Nanobody variants against a stress-response A/B barrel protein

The surface this nanobody covers on its target, a stress-response A/B barrel domain-containing protein, runs mainly from a helix through a short loop into a beta strand. It mixes nonpolar side chains with charged ones and exposes some of the strand's backbone. All structures and binding outcomes here are computed predictions, and none comes from an experiment.

Target sequence: MTIRHVVLFDYADVPEREIQEVIAGLNALPGKIPEILDWSLTEDLGKRAGSFRYCLIAHFEDMATMERYLAHPEHEKAVARAMPILTRLAEHDHLV

Starting nanobody: QVQLVETGGGLVQPGGSLRLSCTASGFTSTHAYENWVRQAPGKGLEWLSSIYTDTGKILYADSVKGRFTISRDNAKNTLYLQMNSLQPDDTAVYFCAKFALEPNFIRNMYWGQGTQVTVSS

The predicted pose of the binder on its target:
Amino acid sequence: MTIRHVVLFDYADVPEREIQEVIAGLNALPGKIPEILDWSLTEDLGKRAGSFRYCLIAHFEDMATMERYLAHPEHEKAVARAMPILTRLAEHDHLV
Amino acid sequence: QVQLVETGGGLVQPGGSLRLSCTASGFTSTHAYENWVRQAPGKGLEWLSSIYTDTGKILYADSVKGRFTISRDNAKNTLYLQMNSLQPDDTAVYFCAKFALEPNFIRNMYWGQGTQVTVSS
Repeated sequence: MTIRHVVLFDYADVPEREIQEVIAGLNALPGKIPEILDWSLTEDLGKRAGSFRYCLIAHFEDMATMERYLAHPEHEKAVARAMPILTRLAEHDHLV
Repeated sequence: QVQLVETGGGLVQPGGSLRLSCTASGFTSTHAYENWVRQAPGKGLEWLSSIYTDTGKILYADSVKGRFTISRDNAKNTLYLQMNSLQPDDTAVYFCAKFALEPNFIRNMYWGQGTQVTVSS
């Protein structure tokens, strides 16, 4: 069984270019971190109040590989770039 | 009723040091990323450093690595930024920001009001 890692997040009222730079940095991670088995980063449809604006879904072989991803220098750089623009975030991990 | 209060800003000469403090109150969880961020005149926000309170993991922006040190006093619920070798381009408003886990298990970003640091002869 593999781990499905789900992250929902929102961003502050900042220029669109700053948001797109963060999204691009996240989308570059599959090419840099071999532990990532699958990757999806999609924008919310914008139809429900209270919904998060982005949904990230990634898959990992097991918890140990997901923990290596979380600690990976490239992941840490992507998180640091995102931090100034984040307003809220939720995480969920499950087996598939 | 959550509150973050920065103190310790002021005027310092080039090459000088300051220690900023940020005291948190009203938070129900200790699970957070705690951050220092600055905004120079006419510029956007610049992330400087983070500490994750669960593990003690620390990150620095390249621009401040080696000069600035983030630390925490858990008993006082206070975040610190020791800033050494300050230069005029470090002049900014410095904010603490807490990316805290809420009782509903969503993380939210909370900001202090900021403290001014001015580096000038």

Residues are numbered sequentially along each chain, without an antibody numbering scheme. In the starting model, the binder's Tyr33 and Asn35 in CDR1 (the first binding loop), framework Trp47, and Lys57 and Leu59 in CDR2 meet the target helix, while CDR3 lies along the strand. Each round edits the best design so far, called the parent.

1. Compare the asparagine 108 to glutamate variant with the parent: which is predicted to bind the target more tightly? Result: The variant, which becomes the new parent. This CDR3 position only grazes the target's Thr87 and Arg88, before and after the edit. Next door, binder Met109 gains a contact with target Leu86. The benefit may therefore be indirect, a better seating of the loop. Although glutamate brings a negative charge near an arginine, the model shows no salt bridge between them.

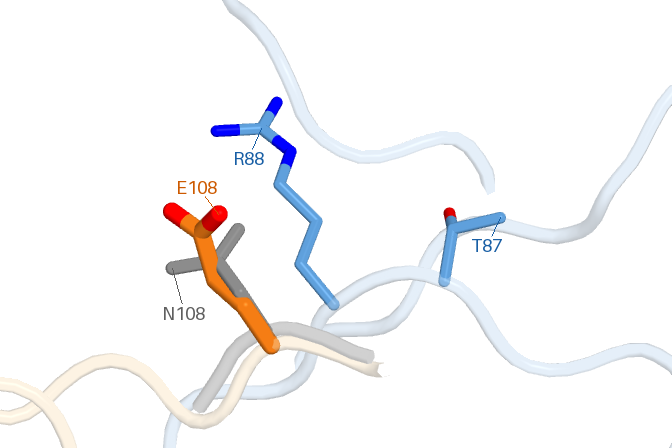
Asparagine 108 to glutamate beside target Thr87 and Arg88, with the old side chain gray, the new one orange and the target's residues blue. Only one of the repeated predictions is pictured each time, with dashes for its possible hydrogen bonds; the text goes by what most predictions agree on, which may be fewer bonds.

2. Does the methionine 109 to tryptophan variant retain, exceed or fall short of the parent's predicted binding? Result: It falls far short, and methionine stays. In the parent, this CDR3 residue rests against target Met83, Leu86 and Thr87, and its backbone hydrogen-bonds to that of Thr87. The variant cannot be placed reliably on the target. A flexible methionine can follow the contour where helix gives way to strand, whereas a broad, rigid indole ring probably cannot fit there.

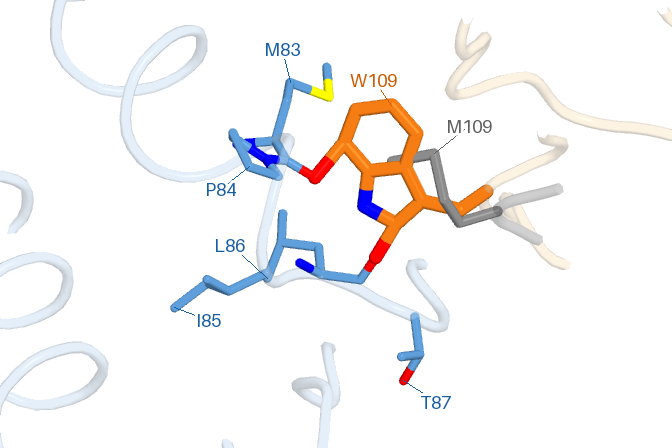
Methionine 109 to tryptophan, with the target stretch from Met83 to Thr87.

3. Is any binding penalty predicted from changing asparagine 35 to valine? Result: Yes, a large one, so the edit is dropped. Asn35 of CDR1 lies against target Met83, and with valine the complex has no dependable structure. A nonpolar residue might seem a natural partner for methionine, but valine branches right next to the backbone, and that shape may be hard to accommodate here.

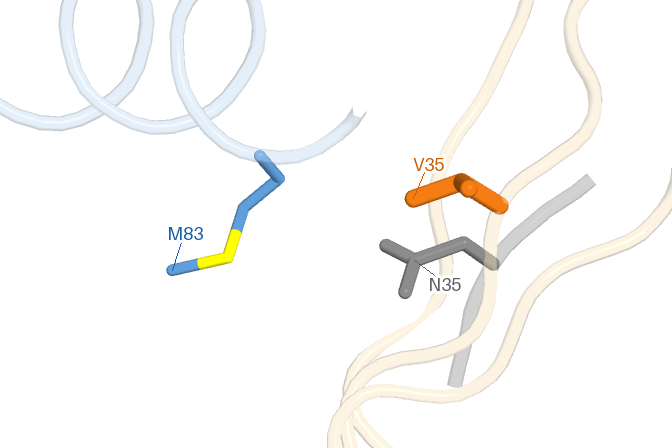
Asparagine 35 to valine, next to target Met83.

4. Would the leucine 59 to asparagine variant be expected to outcompete the parent for the target? Result: No, it would plausibly lose by a wide margin, and the parent stands. Leu59 in CDR2 leans on Glu76 of the target helix, which forms a salt bridge with binder Lys57 in the starting model. No trustworthy arrangement emerges with asparagine. Leucine may cover the nonpolar stem of the glutamate, a job that a polar amide of similar size would do poorly.

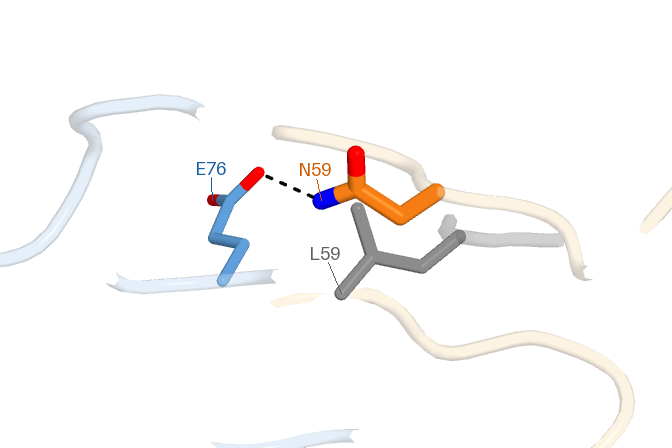
Leucine 59 to asparagine, next to target Glu76.

5. With leucine 59 changed to serine, is the binder predicted to become less sticky toward the target? Result: Yes, much less sticky, so leucine is kept. The parent's contact with target Glu76 again gives way to a complex too uncertain to interpret. Serine is both smaller and more polar than leucine. Together with the asparagine result, this suggests that the position needs nonpolar bulk, even though its partner is charged.

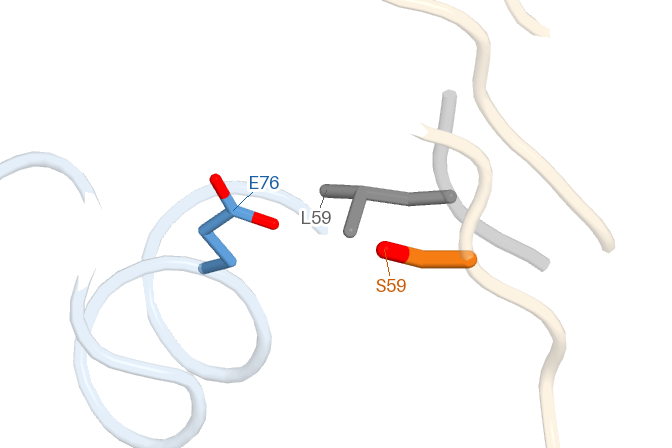
Leucine 59 to serine, with target Glu76.

6. What does changing tyrosine 33 to leucine do to the computed strength of the complex? Result: It weakens it greatly, and the edit is not carried forward. Both side chains touch target Met83 from CDR1, but in the variant, binder Phe99 loses its contact with target Arg88. A different shape against Met83 may shift the way CDR3 meets the strand, so keeping the local contact does not guarantee the same overall fit.

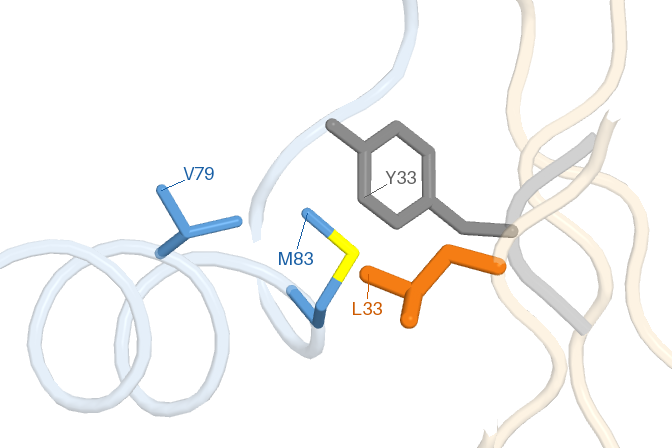
Tyrosine 33 to leucine, with target Val79 and Met83.

7. Between the isoleucine 106 to leucine variant and the parent, which has the tighter predicted binding? Result: The parent, by a long way, and it stays. Its Ile106 in CDR3 sits against Phe52 in a target loop, while the variant finds no convincing position on the target. The two side chains are nonpolar isomers that differ in where they branch. Shape is thus the likely issue, either against the aromatic ring or within the binder's own loop.

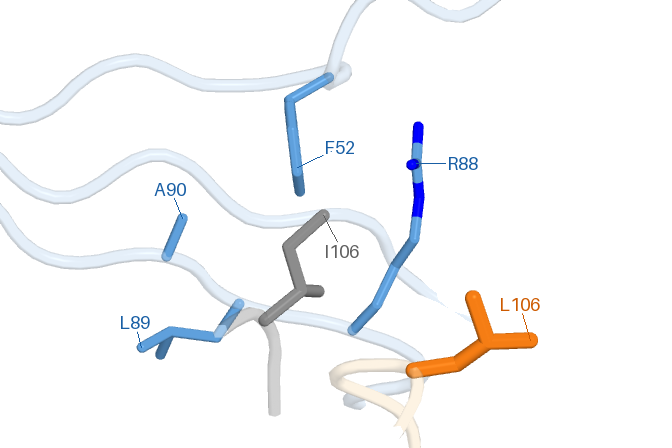
Isoleucine 106 to leucine, overlaid on the parent's pose, with target Phe52, Arg88, Leu89 and Ala90.

8. Is the arginine 107 to tryptophan variant predicted to retain, exceed or fall short of the parent's binding? Result: It far exceeds it and becomes the parent. Arg107 in CDR3 lies against target Leu89 and shares a backbone hydrogen bond with it. Tryptophan preserves both interactions and adds a hydrogen bond to target Glu91. The arginine's salt bridge to Glu91 in the starting model is already absent before this edit. The indole plausibly suits the strand because it offers a nonpolar face to the leucine and an NH donor to the glutamate.

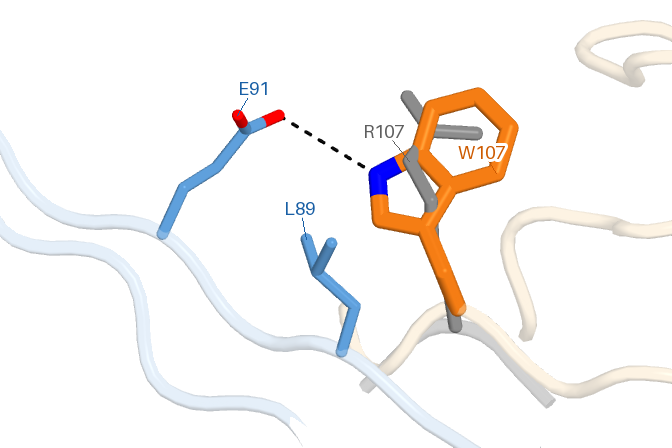
Arginine 107 to tryptophan, with target Leu89 and Glu91.

9. Does changing asparagine 35 to methionine carry any predicted binding penalty? Result: None, and no bonus either, so asparagine remains. Methionine contacts target Met83 just as asparagine does. The amide therefore seems dispensable, and the trouble with valine is more likely its early branching than its nonpolar character.

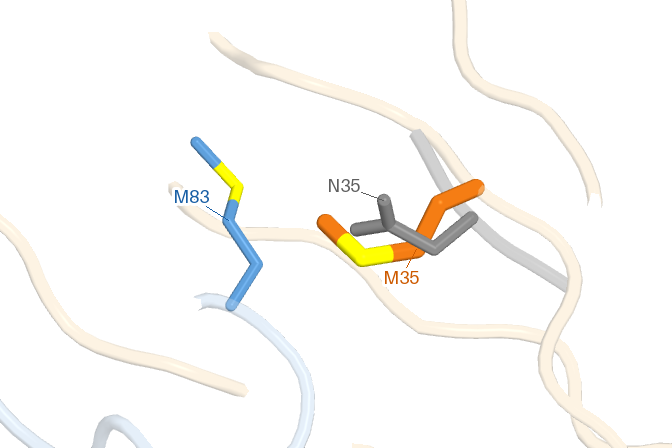
Asparagine 35 to methionine, with target Met83.

10. Is the phenylalanine 99 to serine variant expected to outcompete the parent for the target? Result: No, it would plausibly lose heavily, and phenylalanine is retained. Phe99 of CDR3 spans target Met83, Leu86, Arg88 and Leu89, reaching helix, loop and strand at once. With serine, the model settles on no reliable binding arrangement. Replacing the ring with a small polar group probably hollows out the nonpolar centre of the interface.

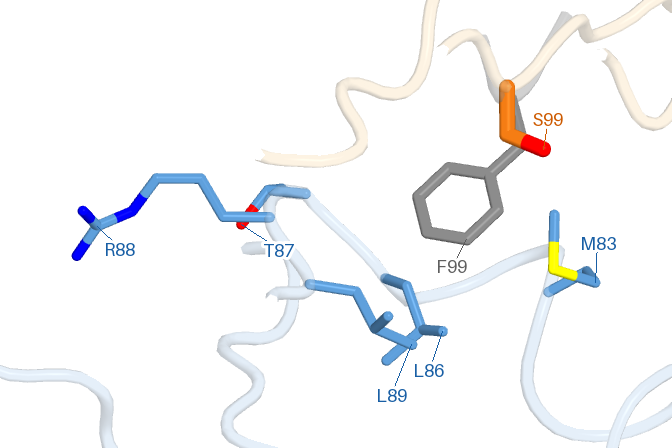
Phenylalanine 99 to serine, with target Met83 and Leu86 through Leu89.

11. With tyrosine 33 changed to isoleucine, does the modelled binder become less sticky toward the target? Result: No, it is predicted to be stickier, and this variant is the new parent. Isoleucine keeps the contact with target Met83, and the binder's framework Trp47 now reaches that methionine too. The compact, beta-branched side chain may let the binder close more snugly around Met83. Given how leucine fares in round 6, being smaller and nonpolar is not explanation enough.

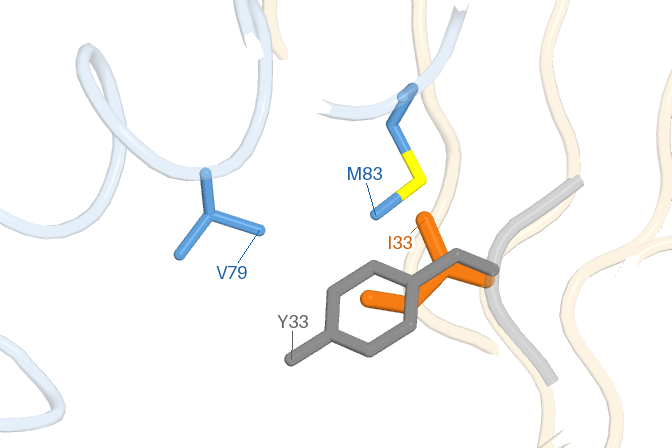
Tyrosine 33 to isoleucine, with target Val79 and Met83.

12. What does changing glutamate 108 to leucine do to the predicted strength of the complex? Result: Nothing notable, and glutamate stays. Where Glu108 only brushes target Thr87 and Arg88, leucine rests fully against Arg88. The added contact brings no evident net gain, and removing the charge brings no evident net cost, as might be expected at the rim of an interface.

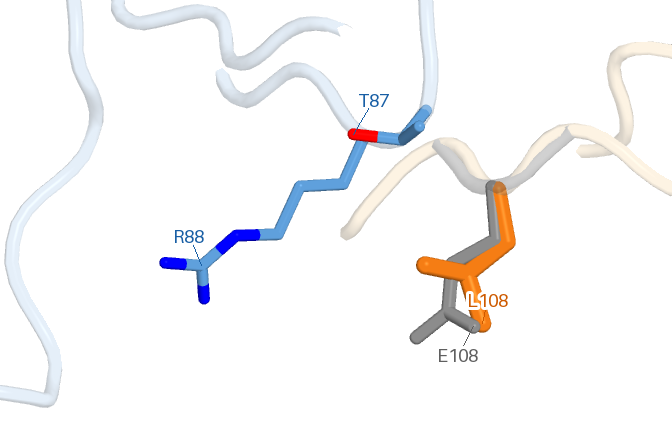
Glutamate 108 to leucine, with target Thr87 and Arg88.

13. Compare the phenylalanine 105 to glycine variant with the parent: which is computed to bind more tightly? Result: Neither; they look equivalent, and the parent is kept. This CDR3 position makes only glancing contact with target Leu89 in either form, which may be why the whole ring can go. Binder Trp107 also loses its hydrogen bond to target Glu91, hinting that this bond alone does not account for the gain in round 8.

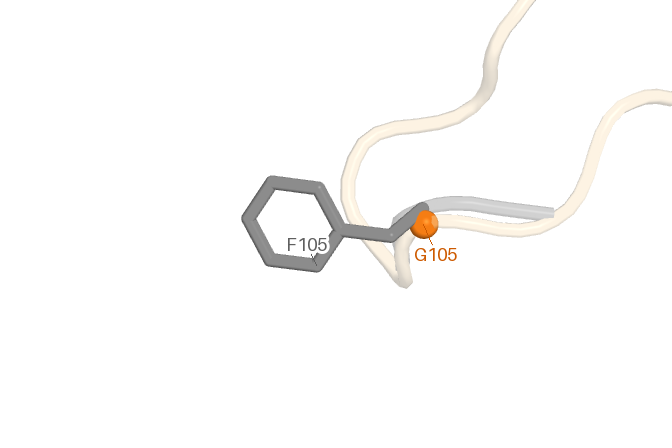
Phenylalanine 105 to glycine, with no target residue near enough to be drawn.

14. Does the isoleucine 33 to phenylalanine variant retain, exceed or fall short of the parent's modelled binding? Result: It falls far short and is set aside. Phenylalanine still touches target Met83, and binder Ile106 even gains a contact with target Arg88, so the contacts do not explain the loss. The ring may fit less well than isoleucine, which would agree with the preference for isoleucine over tyrosine.

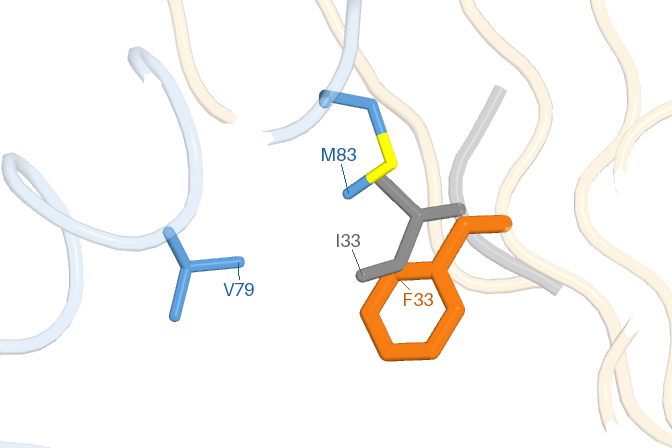
Isoleucine 33 to phenylalanine, with target Val79 and Met83.

15. Is any binding penalty expected from changing glutamate 108 to glutamine? Result: No penalty is predicted, nor any bonus, so the parent is unchanged. Both residues merely skim target Thr87 and Arg88. Glutamine has nearly the shape of glutamate without the charge, so attraction to Arg88 is an unlikely source of the gain in round 1.

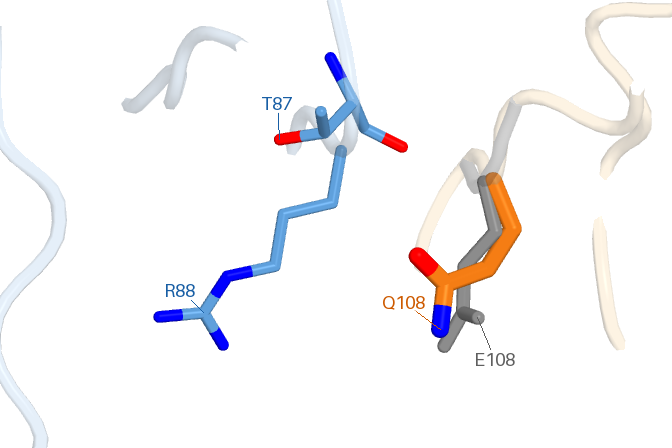
Glutamate 108 to glutamine, with target Thr87 and Arg88.

16. Would the isoleucine 33 to leucine variant be predicted to outcompete the parent for the target? Result: No, plausibly it would lose, and isoleucine stays. Leucine maintains the contact with target Met83, but binder Trp47 no longer reaches that residue. This undoes the contact gained in round 11 and supports the inference that the branching at position 33 affects how the binder surrounds the methionine.

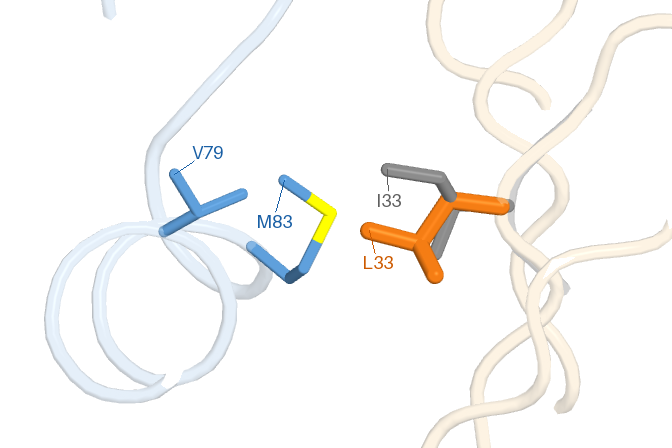
Isoleucine 33 to leucine, with target Val79 and Met83.

The best design overall is the round 11 variant, whose predicted binding is far better than that of the start. It carries asparagine 108 to glutamate, arginine 107 to tryptophan and tyrosine 33 to isoleucine.

Final nanobody: QVQLVETGGGLVQPGGSLRLSCTASGFTSTHAIENWVRQAPGKGLEWLSSIYTDTGKILYADSVKGRFTISRDNAKNTLYLQMNSLQPDDTAVYFCAKFALEPNFIWEMYWGQGTQVTVSS

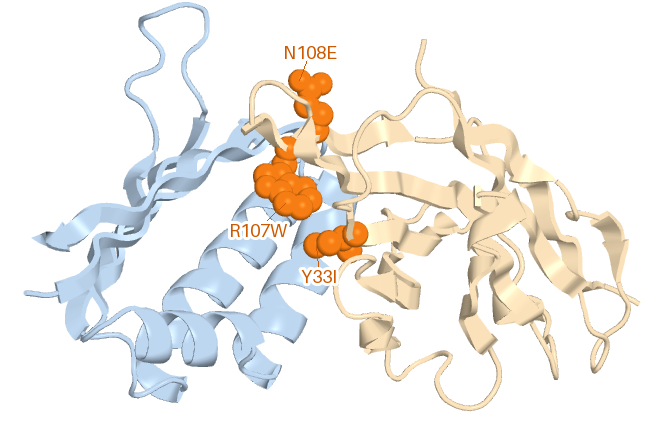
The whole final complex, with the target pale blue, the binder pale orange and the side chains that differ from the start as orange spheres.

The predictions favor a binder that encloses target Met83 with closely fitted, mostly nonpolar side chains. That means isoleucine at binder position 33, asparagine or methionine at 35, an aromatic ring at 99 and a flexible methionine at 109. In the final model, framework Trp47 joins this group and, with binder Val37, Leu45 and Trp111, covers target Pro84, although no round tests those framework positions. At target Glu76, the favored design pairs a nonpolar Leu59 with a salt bridge from Lys57.

Along the strand, the favored binder makes backbone hydrogen bonds from positions 107 and 109 to target Leu89 and Thr87, with tryptophan at 107 and with Ile106 preferred to its isomer. The periphery is more forgiving: binder position 105 accepts glycine, and 108 does about equally well with glutamate, glutamine or leucine. The predictions argue against small polar residues at 59 or 99, tryptophan at 109, valine at 35, phenylalanine at 33, and treating leucine as interchangeable with isoleucine at 33 or 106.